Side-chain replacements in a nanobody against a Pseudonocardia acyltransferase

An exposed leucine on a β-strand marked this site, a nonpolar side chain on a surface rich in glutamate and aspartate. The target was the dihydrolipoamide acyltransferase component of the branched-chain alpha-keto acid dehydrogenase complex from Pseudonocardia, possibly a single domain of it, and the binder was a 117-residue nanobody.

Target sequence: MSTDIVMPQLGLTMETGILTGWLVQEGATVAQDDPVAEISTDKVEHELVAPADGVITILRPADDEAELPVGTVLARLN

Starting nanobody: QVQLVESGGGLVQAGGSLRLSCAASGITRPIAIMAWYRQDPGKQRALVARIYESGITKYDDSVKGRFTISRDNAKNTVHLQMNSLKPEDTAVYYCNARLLGSSEDYWGQGTQVTVSS

Structure prediction before any mutation:
């Protein structure tokens, strides 16, 4: 059983966000609420946290040219 | 222990340029984010520019097109090229860094930038 880390909906009209940076390395052991990434919409930066304990598998690189739909899986915790 | 040392501040006339530099030492993990903040008297520090390990940059709207942040990951340095300076750019500028896997920010001592008309 794994837990997905997804692009969250930060506002009612938000459809996409940008993954600006990872704050942990591939394969890191994280605890619930540890910061794992930063995402951006317009001028709002948001710190994305781990929803559970686990070992992170990063599925997408940071890329300021890629607008990712809300719900896009960014990483997985096992 | 991590230390950040800024340099390059000073007095310059409006329209002029300065280049701020910050060197990080004591680094045991890659630096995820390096940034420059400014502080006006009586206010909290405000982001000026930020650069991620990937090279992605973010700028405050007031400096876009005038300031350029860059970093050298091999030397753990960050620079802020400040062009077309205005009197309102006058402030103390602080270097900031965040290491991968750390929730703690590190700060330099600050460098004064003064822009005269």
């Amino acid at each position: 059983m794994s837990t997905d880390i997804v692009m969250p909906q930060l506002g009612l009209t938000m459809e996409t966000g940008i993954l600006t940076g990872w704050l942990v390395q591939e394969g890191a052991t994280v605890a619930q609420d540890d910061p794992v990434a930063e995402i951006s919409t317009d001028k709002v930066e948001h710190e994305l946290v781990a929803p559970a304990d686990g070992v992170i598998t990063i599925l997408r690189p940071a890329d300021d040219e890629a607008e990712l739909p809300v719900g896009t899986v960014l990483a997985r915790l096992n | 222990q991590v230390q950040l040392v800024e340099s390059g501040g000073g007095l310059v006339q409006a329209g002029g340029s300065l280049r701020l530099s910050c060197a990080a030492s004591g680094i045991t993990r890659p630096i995820a984010i390096m940034a420059w903040y400014r502080q006006d008297p009586g206010k909290q520090r405000a982001l000026v520019a930020r650069i991620y390990e990937s090279g992605i940059t973010k700028y405050d709207d007031s400096v876009k097109g005038r300031f350029t942040i860059s970093r050298d990951n091999a030397k753990n340095t960050v620079h802020l090229q400040m062009n077309s300076l205005k009197p309102e750019d006058t402030a103390v500028y602080y270097c900031n860094a965040r290491l991968l896997g750390s929730s703690e920010d590190y700060w330099g001592q600050g460098t004064q930038v003064t822009v005269s008309s």

Structures and outcomes alike were computed rather than measured, with the effect of each change inferred from how favorable the predicted interface looked. Residues were numbered sequentially along each chain, not by an antibody scheme.

In the starting model that leucine, target L23, met binder I33 from CDR1 and L100 and G101 from CDR3. In CDR2, binder Y52 and I56 lay against target T20 and its surroundings, while binder K58 hydrogen-bonded to target S40. Binder R50 and R98 formed salt bridges with target E38 and E47, respectively. Each variant was built on and compared with the template, the best design up to that point.

1. I56V ranked far lower than the starting template. Binder I56 had rested against target T20 and the loop residues A62, D63 and D64, but with valine the nanobody could not be placed reliably. Valine is also branched and nonpolar but has one carbon fewer, so reach may have mattered in spanning strand and loop.

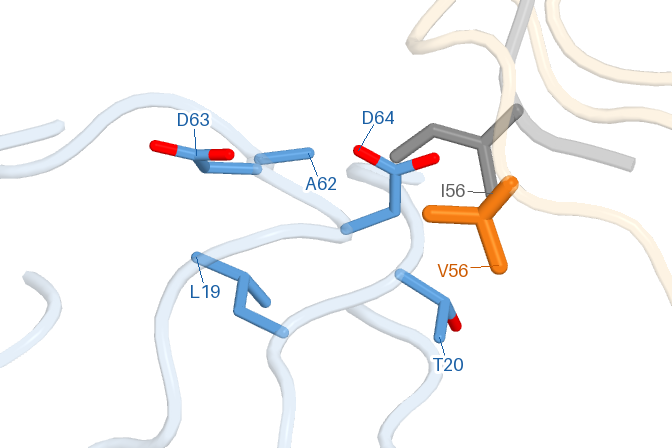
I56V is shown with the old side chain in gray, the new one in orange, and target T20, A62, D63 and D64 in blue. Dashes in these pictures mark polar contacts in a single prediction; a bond that most other predictions lack is treated as absent in the text.

2. With Y52E, predicted affinity decreased sharply. Binder Y52 had covered target T20, G21 and E38 and hydrogen-bonded to E38, and no dependable complex emerged without it. Glutamate removed the ring and would have put a negative charge beside E38, either of which could have contributed.

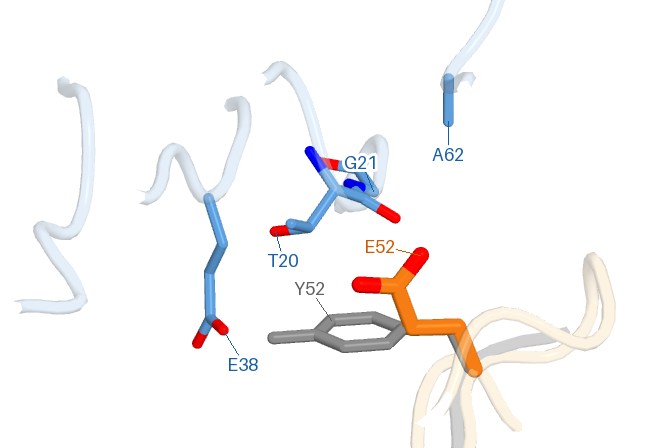
Y52E is laid onto the template's pose beside target T20, G21, E38 and A62.

3. R98F ranked much worse. The arginine in CDR3 had paired with target E47, a salt bridge that phenylalanine cannot form. The variant's position on the target was uncertain, so the lost charge pair was a likely cause rather than a demonstrated one.

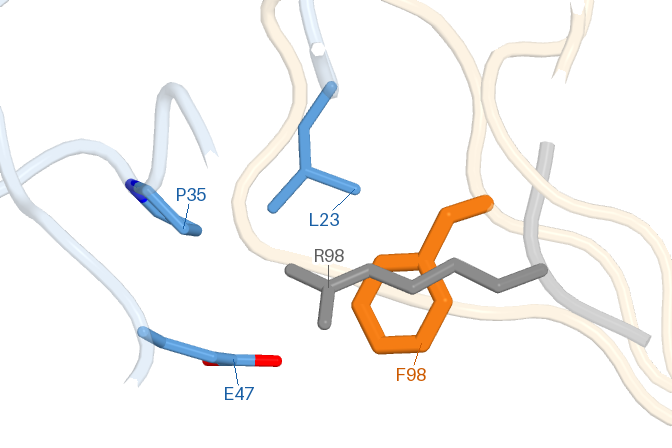
R98F is shown near target L23, P35 and E47.

4. Y52L caused a large decrease in predicted affinity and left the binding mode unresolved. Leucine brought no charge near target E38, so repulsion could not account for both results at this position. The shared loss of the flat ring and its hydroxyl was a more plausible explanation.

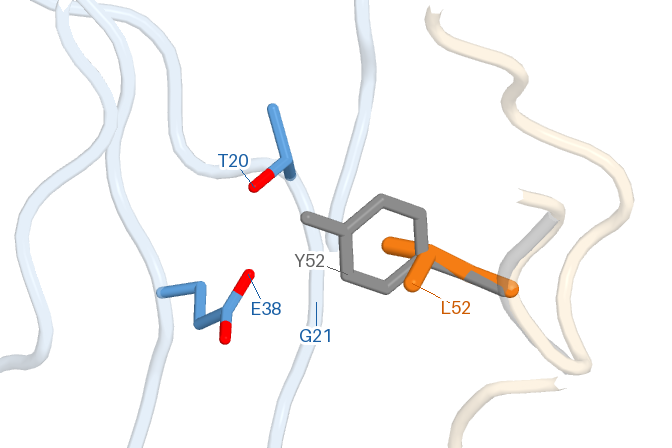
Y52L is overlaid on the template's pose with target T20, G21 and E38.

5. I33T ranked far below the template. Binder I33 had made nonpolar contact with target L23, whereas the threonine variant found no convincing placement. A smaller, more polar side chain was probably a poor partner for the exposed leucine.

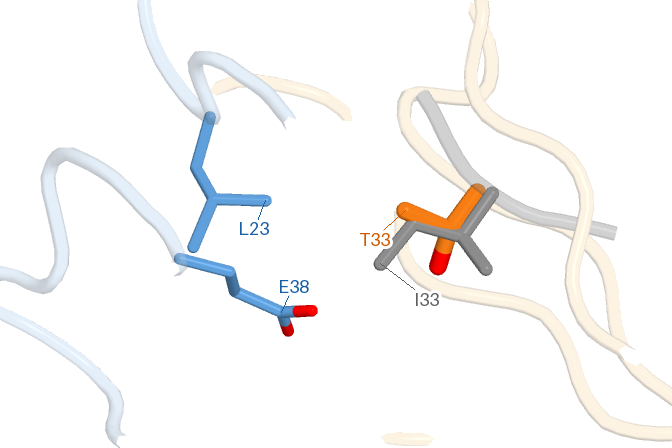
I33T appears beside target L23 and E38.

6. I33F increased predicted affinity and became the template. Phenylalanine lay against target L23 as isoleucine had, and contacts appeared elsewhere, between binder A32 and target L23 and between binder S103 and target P35. The larger nonpolar side chain may have changed how CDR1 and CDR3 settled on the surface, so that its effect spread beyond one position.

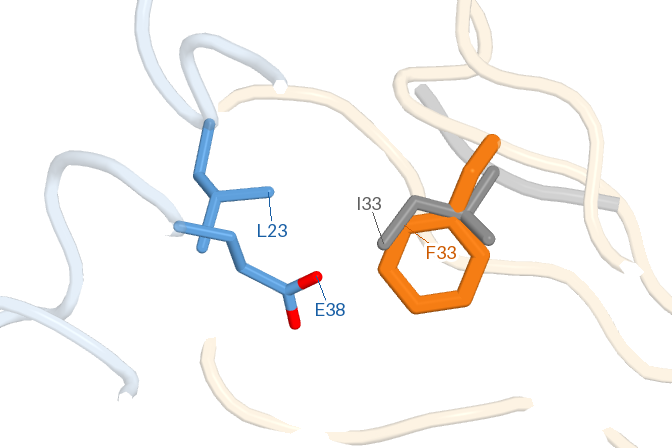
I33F appears beside target L23 and E38.

7. G101N left the ranking about the same and was not carried forward. Asparagine kept the glycine's main-chain hydrogen bond to target L23, leaned on V24, and added hydrogen bonds to Q25, including its backbone. These extra contacts brought no evident gain, perhaps because polar groups must give up water to form them.

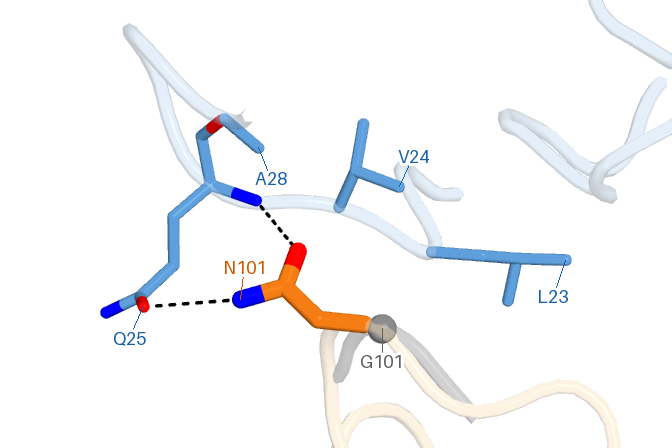
G101N is shown with target L23, V24, Q25 and A28.

8. Predicted affinity fell steeply with R98L. The template's salt bridge to target E47 was no longer possible, and the model gave no trustworthy arrangement of the two chains. An aliphatic side chain served no better than the aromatic one, again suggesting a need for the arginine's charged tip.

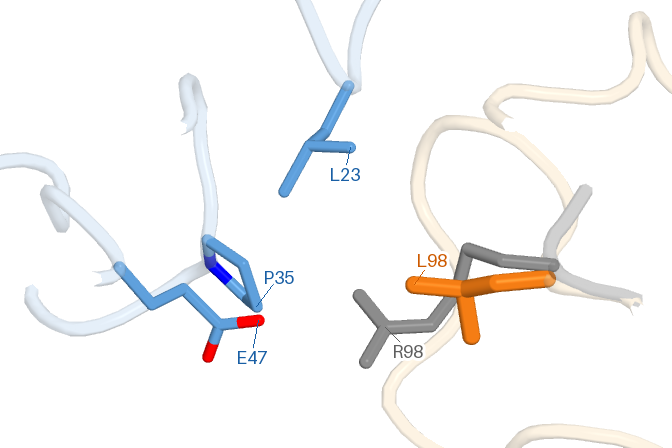
R98L is laid onto the template's pose near target L23, P35 and E47.

9. S54N ranked far worse. Binder S54 in CDR2 had only grazed target T20 and A62, yet the asparagine variant could not be positioned with confidence. Such light contacts did not explain so large a loss, although crowding or an altered loop shape was possible.

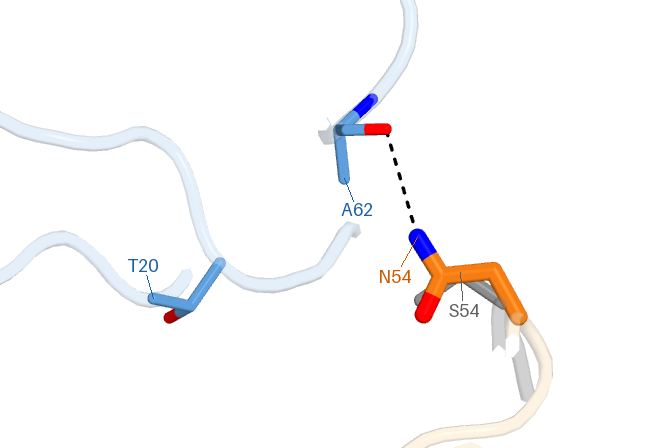
S54N is drawn next to target T20 and A62.

10. S54G ranked lower. The serine's faint contact with target T20 and A62 gave way to no consistent contact at this position. Since both a larger and a smaller residue lost ground, serine may have suited the shape of the CDR2 turn, which glycine could have loosened.

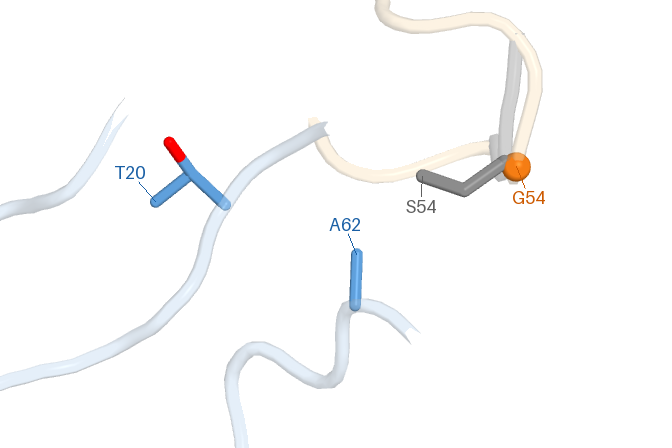
S54G is drawn next to target T20 and A62.

11. L100M produced a large increase in predicted affinity and joined I33F in the template. Methionine lay along target L23, V24 and Q25, just as leucine had, so the contact partners alone did not explain the gain. Its longer, unbranched and more flexible side chain may have followed that surface more closely.

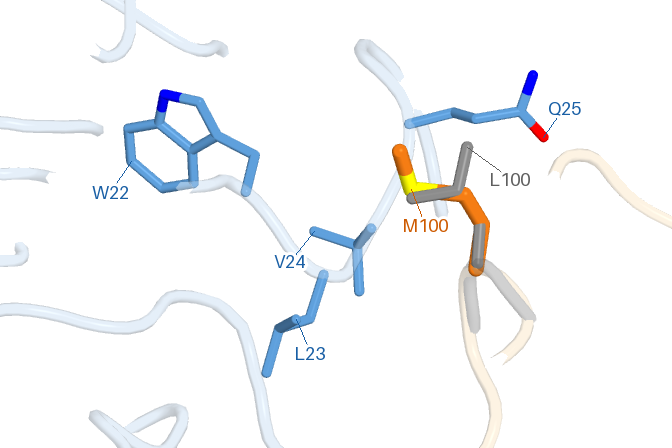
L100M is shown against target W22, L23, V24 and Q25.

12. I56K ranked much lower, with no reliable complex to inspect. Lysine might have seemed a natural partner for target D63 and D64, but isoleucine had been packing against those residues along with T20 and A62. Together with the valine result, this suggested that nonpolar shape mattered more here than complementary charge.

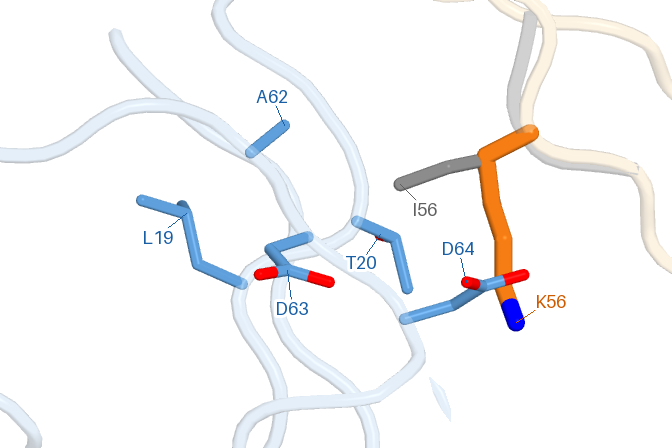
I56K is overlaid on the template's pose among target T20, A62, D63 and D64.

13. Y52V greatly decreased predicted affinity. Valine could supply neither the tyrosine's broad cover of target T20 and G21 nor its hydrogen bond to E38, and the nanobody's placement became uncertain. Even with binder F33 and M100 present, the interface appeared to depend on this tyrosine.

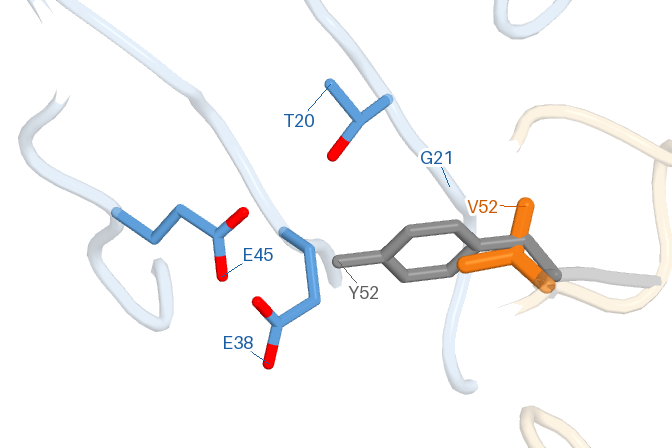
Y52V is shown with target T20, G21, E38 and E45.

14. Y52P ranked far worse. Proline only skimmed target T20 and E38, without the tyrosine's packing or hydrogen bond. Binder R50 also lost a salt bridge to target E45 that the template had by then acquired, and binder S103 came away from target P35. The disturbance thus reached CDR3, possibly because the missing ring or the constrained backbone shifted the nanobody.

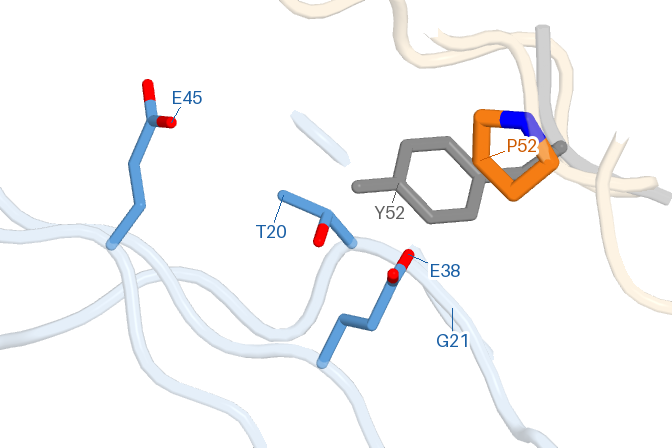
Y52P is shown with target T20, G21, E38 and E45.

15. For I56V+S102Y, predicted affinity decreased. Binder V56 still met target T20, D63 and D64 but no longer reached A62, while binder Y102 in CDR3 brushed target P35 as lightly as serine had. The lost contact agreed with the earlier valine result, but the two replacements could not be separated on this template.

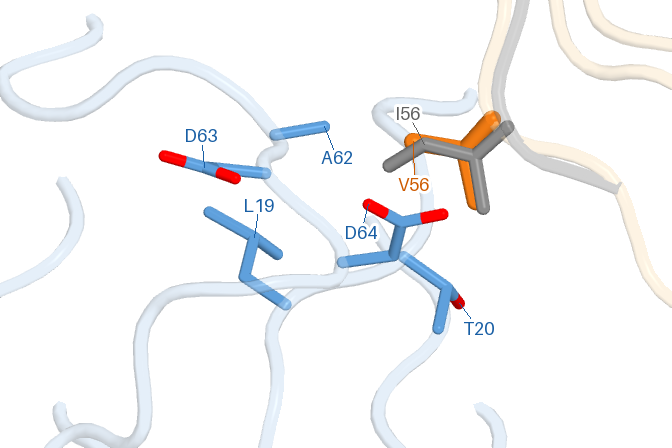
I56V is drawn among target T20, A62, D63 and D64.

16. S54Y+R98Y ranked far lower and yielded no credible binding mode. One tyrosine added bulk where serine had just reached target T20 and A62, and the other removed the charged partner of target E47. Both positions had been sensitive on their own, so either replacement could have been responsible.

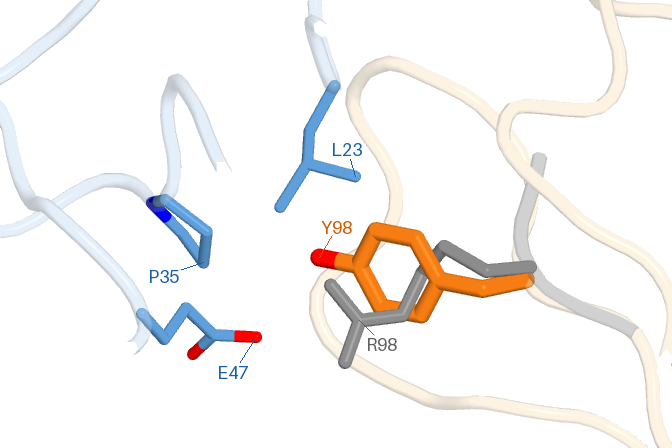
R98Y is laid onto the template's pose beside target L23, P35 and E47.

17. G101A+S102L ranked worse than the template. Binder A101 preserved the main-chain hydrogen bond to target L23, and binder L102, like the serine before it, made only glancing contact with target P35. The added nonpolar bulk found no new partner, and the unchanged contacts did not reveal why the pair lost ground.

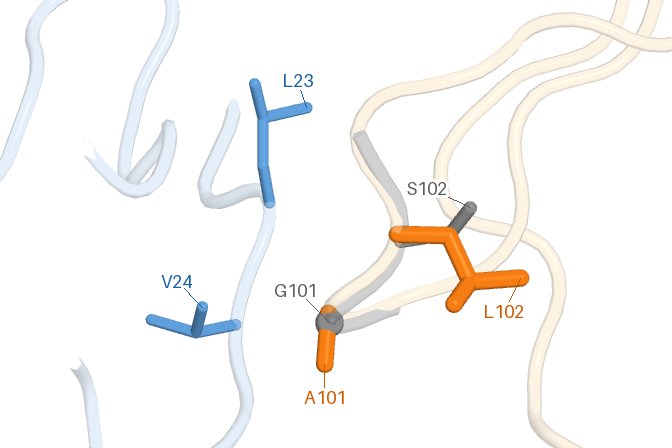
G101A+S102L is shown near target L23 and V24.

18. R50K+G101N ranked higher, and both replacements entered the template. Binder K50 kept the arginine's salt bridges to target E38 and E45. Binder N101 retained the main-chain bond to target L23 and added hydrogen bonds to Q25 and its backbone. G101N alone had been neutral, but that was before L100M, so the gain could have come from the lysine, from the asparagine in its new setting, or from both.

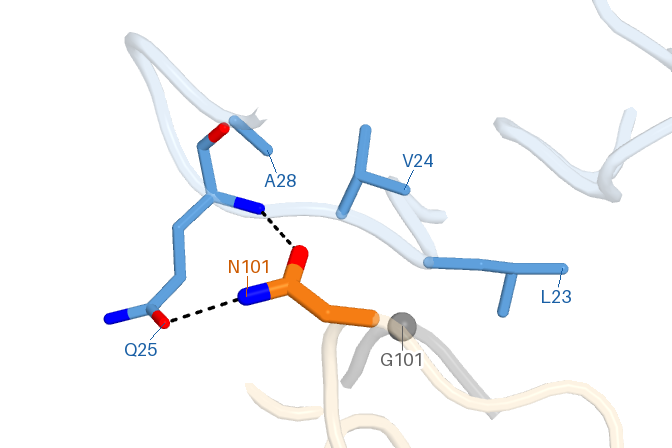
G101N is drawn with target L23, V24, Q25 and A28.

19. R98S sharply decreased predicted affinity, and the template stayed as it was. Serine lacked the length and charge with which arginine had engaged target E47, and the complex was left poorly defined. Small polar, aliphatic and aromatic residues had all fared badly here, consistent with a need for the salt bridge.

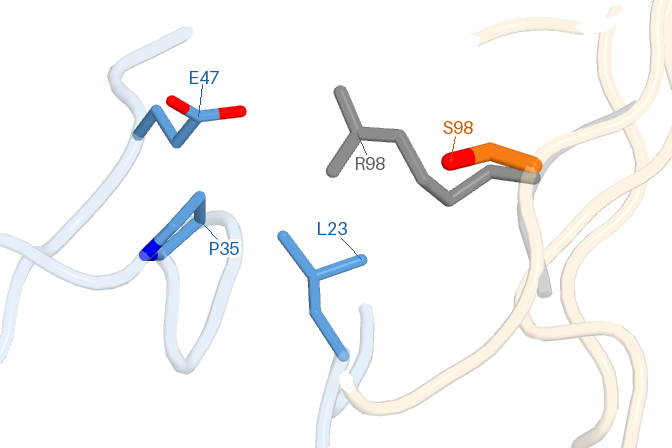
R98S is overlaid on the template's pose near target L23, P35 and E47.

The best design overall was variant 18, carrying I33F+R50K+L100M+G101N. It ranked far higher than the starting nanobody, and its interface was predicted with confidence.

Final nanobody: QVQLVESGGGLVQAGGSLRLSCAASGITRPIAFMAWYRQDPGKQRALVAKIYESGITKYDDSVKGRFTISRDNAKNTVHLQMNSLKPEDTAVYYCNARLMNSSEDYWGQGTQVTVSS

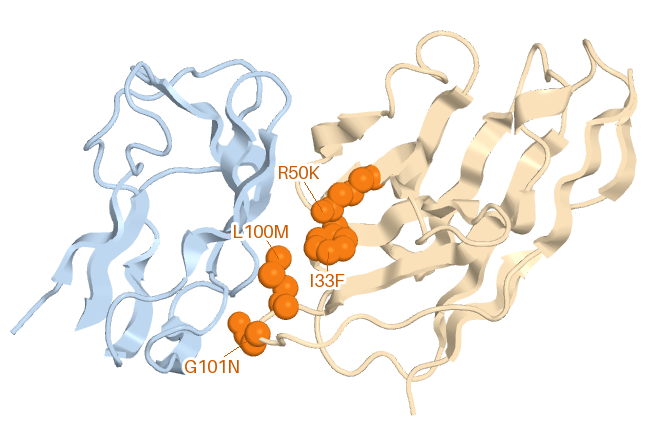
The whole final complex is shown with the target in pale blue, the binder in pale orange, and the side chains of I33F+R50K+L100M+G101N as orange spheres.

The predictions favored a binder that surrounded target L23 with ample nonpolar side chains: phenylalanine at binder position 33, supported by A32, and methionine at 100, extending over target V24 and Q25. Binder position 101 supplied a main-chain hydrogen bond to the same leucine, and asparagine there also engaged Q25, although its separate benefit remained unproven. Binder P30 and S103 added packing on target Q25 and P35, respectively.

Across the acidic strands, the predictions favored long, positive side chains, with binder R98 facing target E47 and lysine or arginine at 50 facing target E38 and E45. Binder K58 at target S40 and E45, and framework D61 paired with target K43, completed the polar contacts but were never varied. Around target T20, the preferred binder residues were tyrosine at 52, with its ring and hydroxyl, serine at 54 and isoleucine at 56.

The changes to avoid, by these predictions, were removing the charge at binder position 98, giving up the aromatic ring at 52, shortening or charging 56, placing a small polar residue at 33, and replacing the serine at 54 on the assumption that its light contact made it dispensable. Bulky residues at 102, tried only alongside other replacements, gained no new contact and showed no sign of increasing predicted affinity.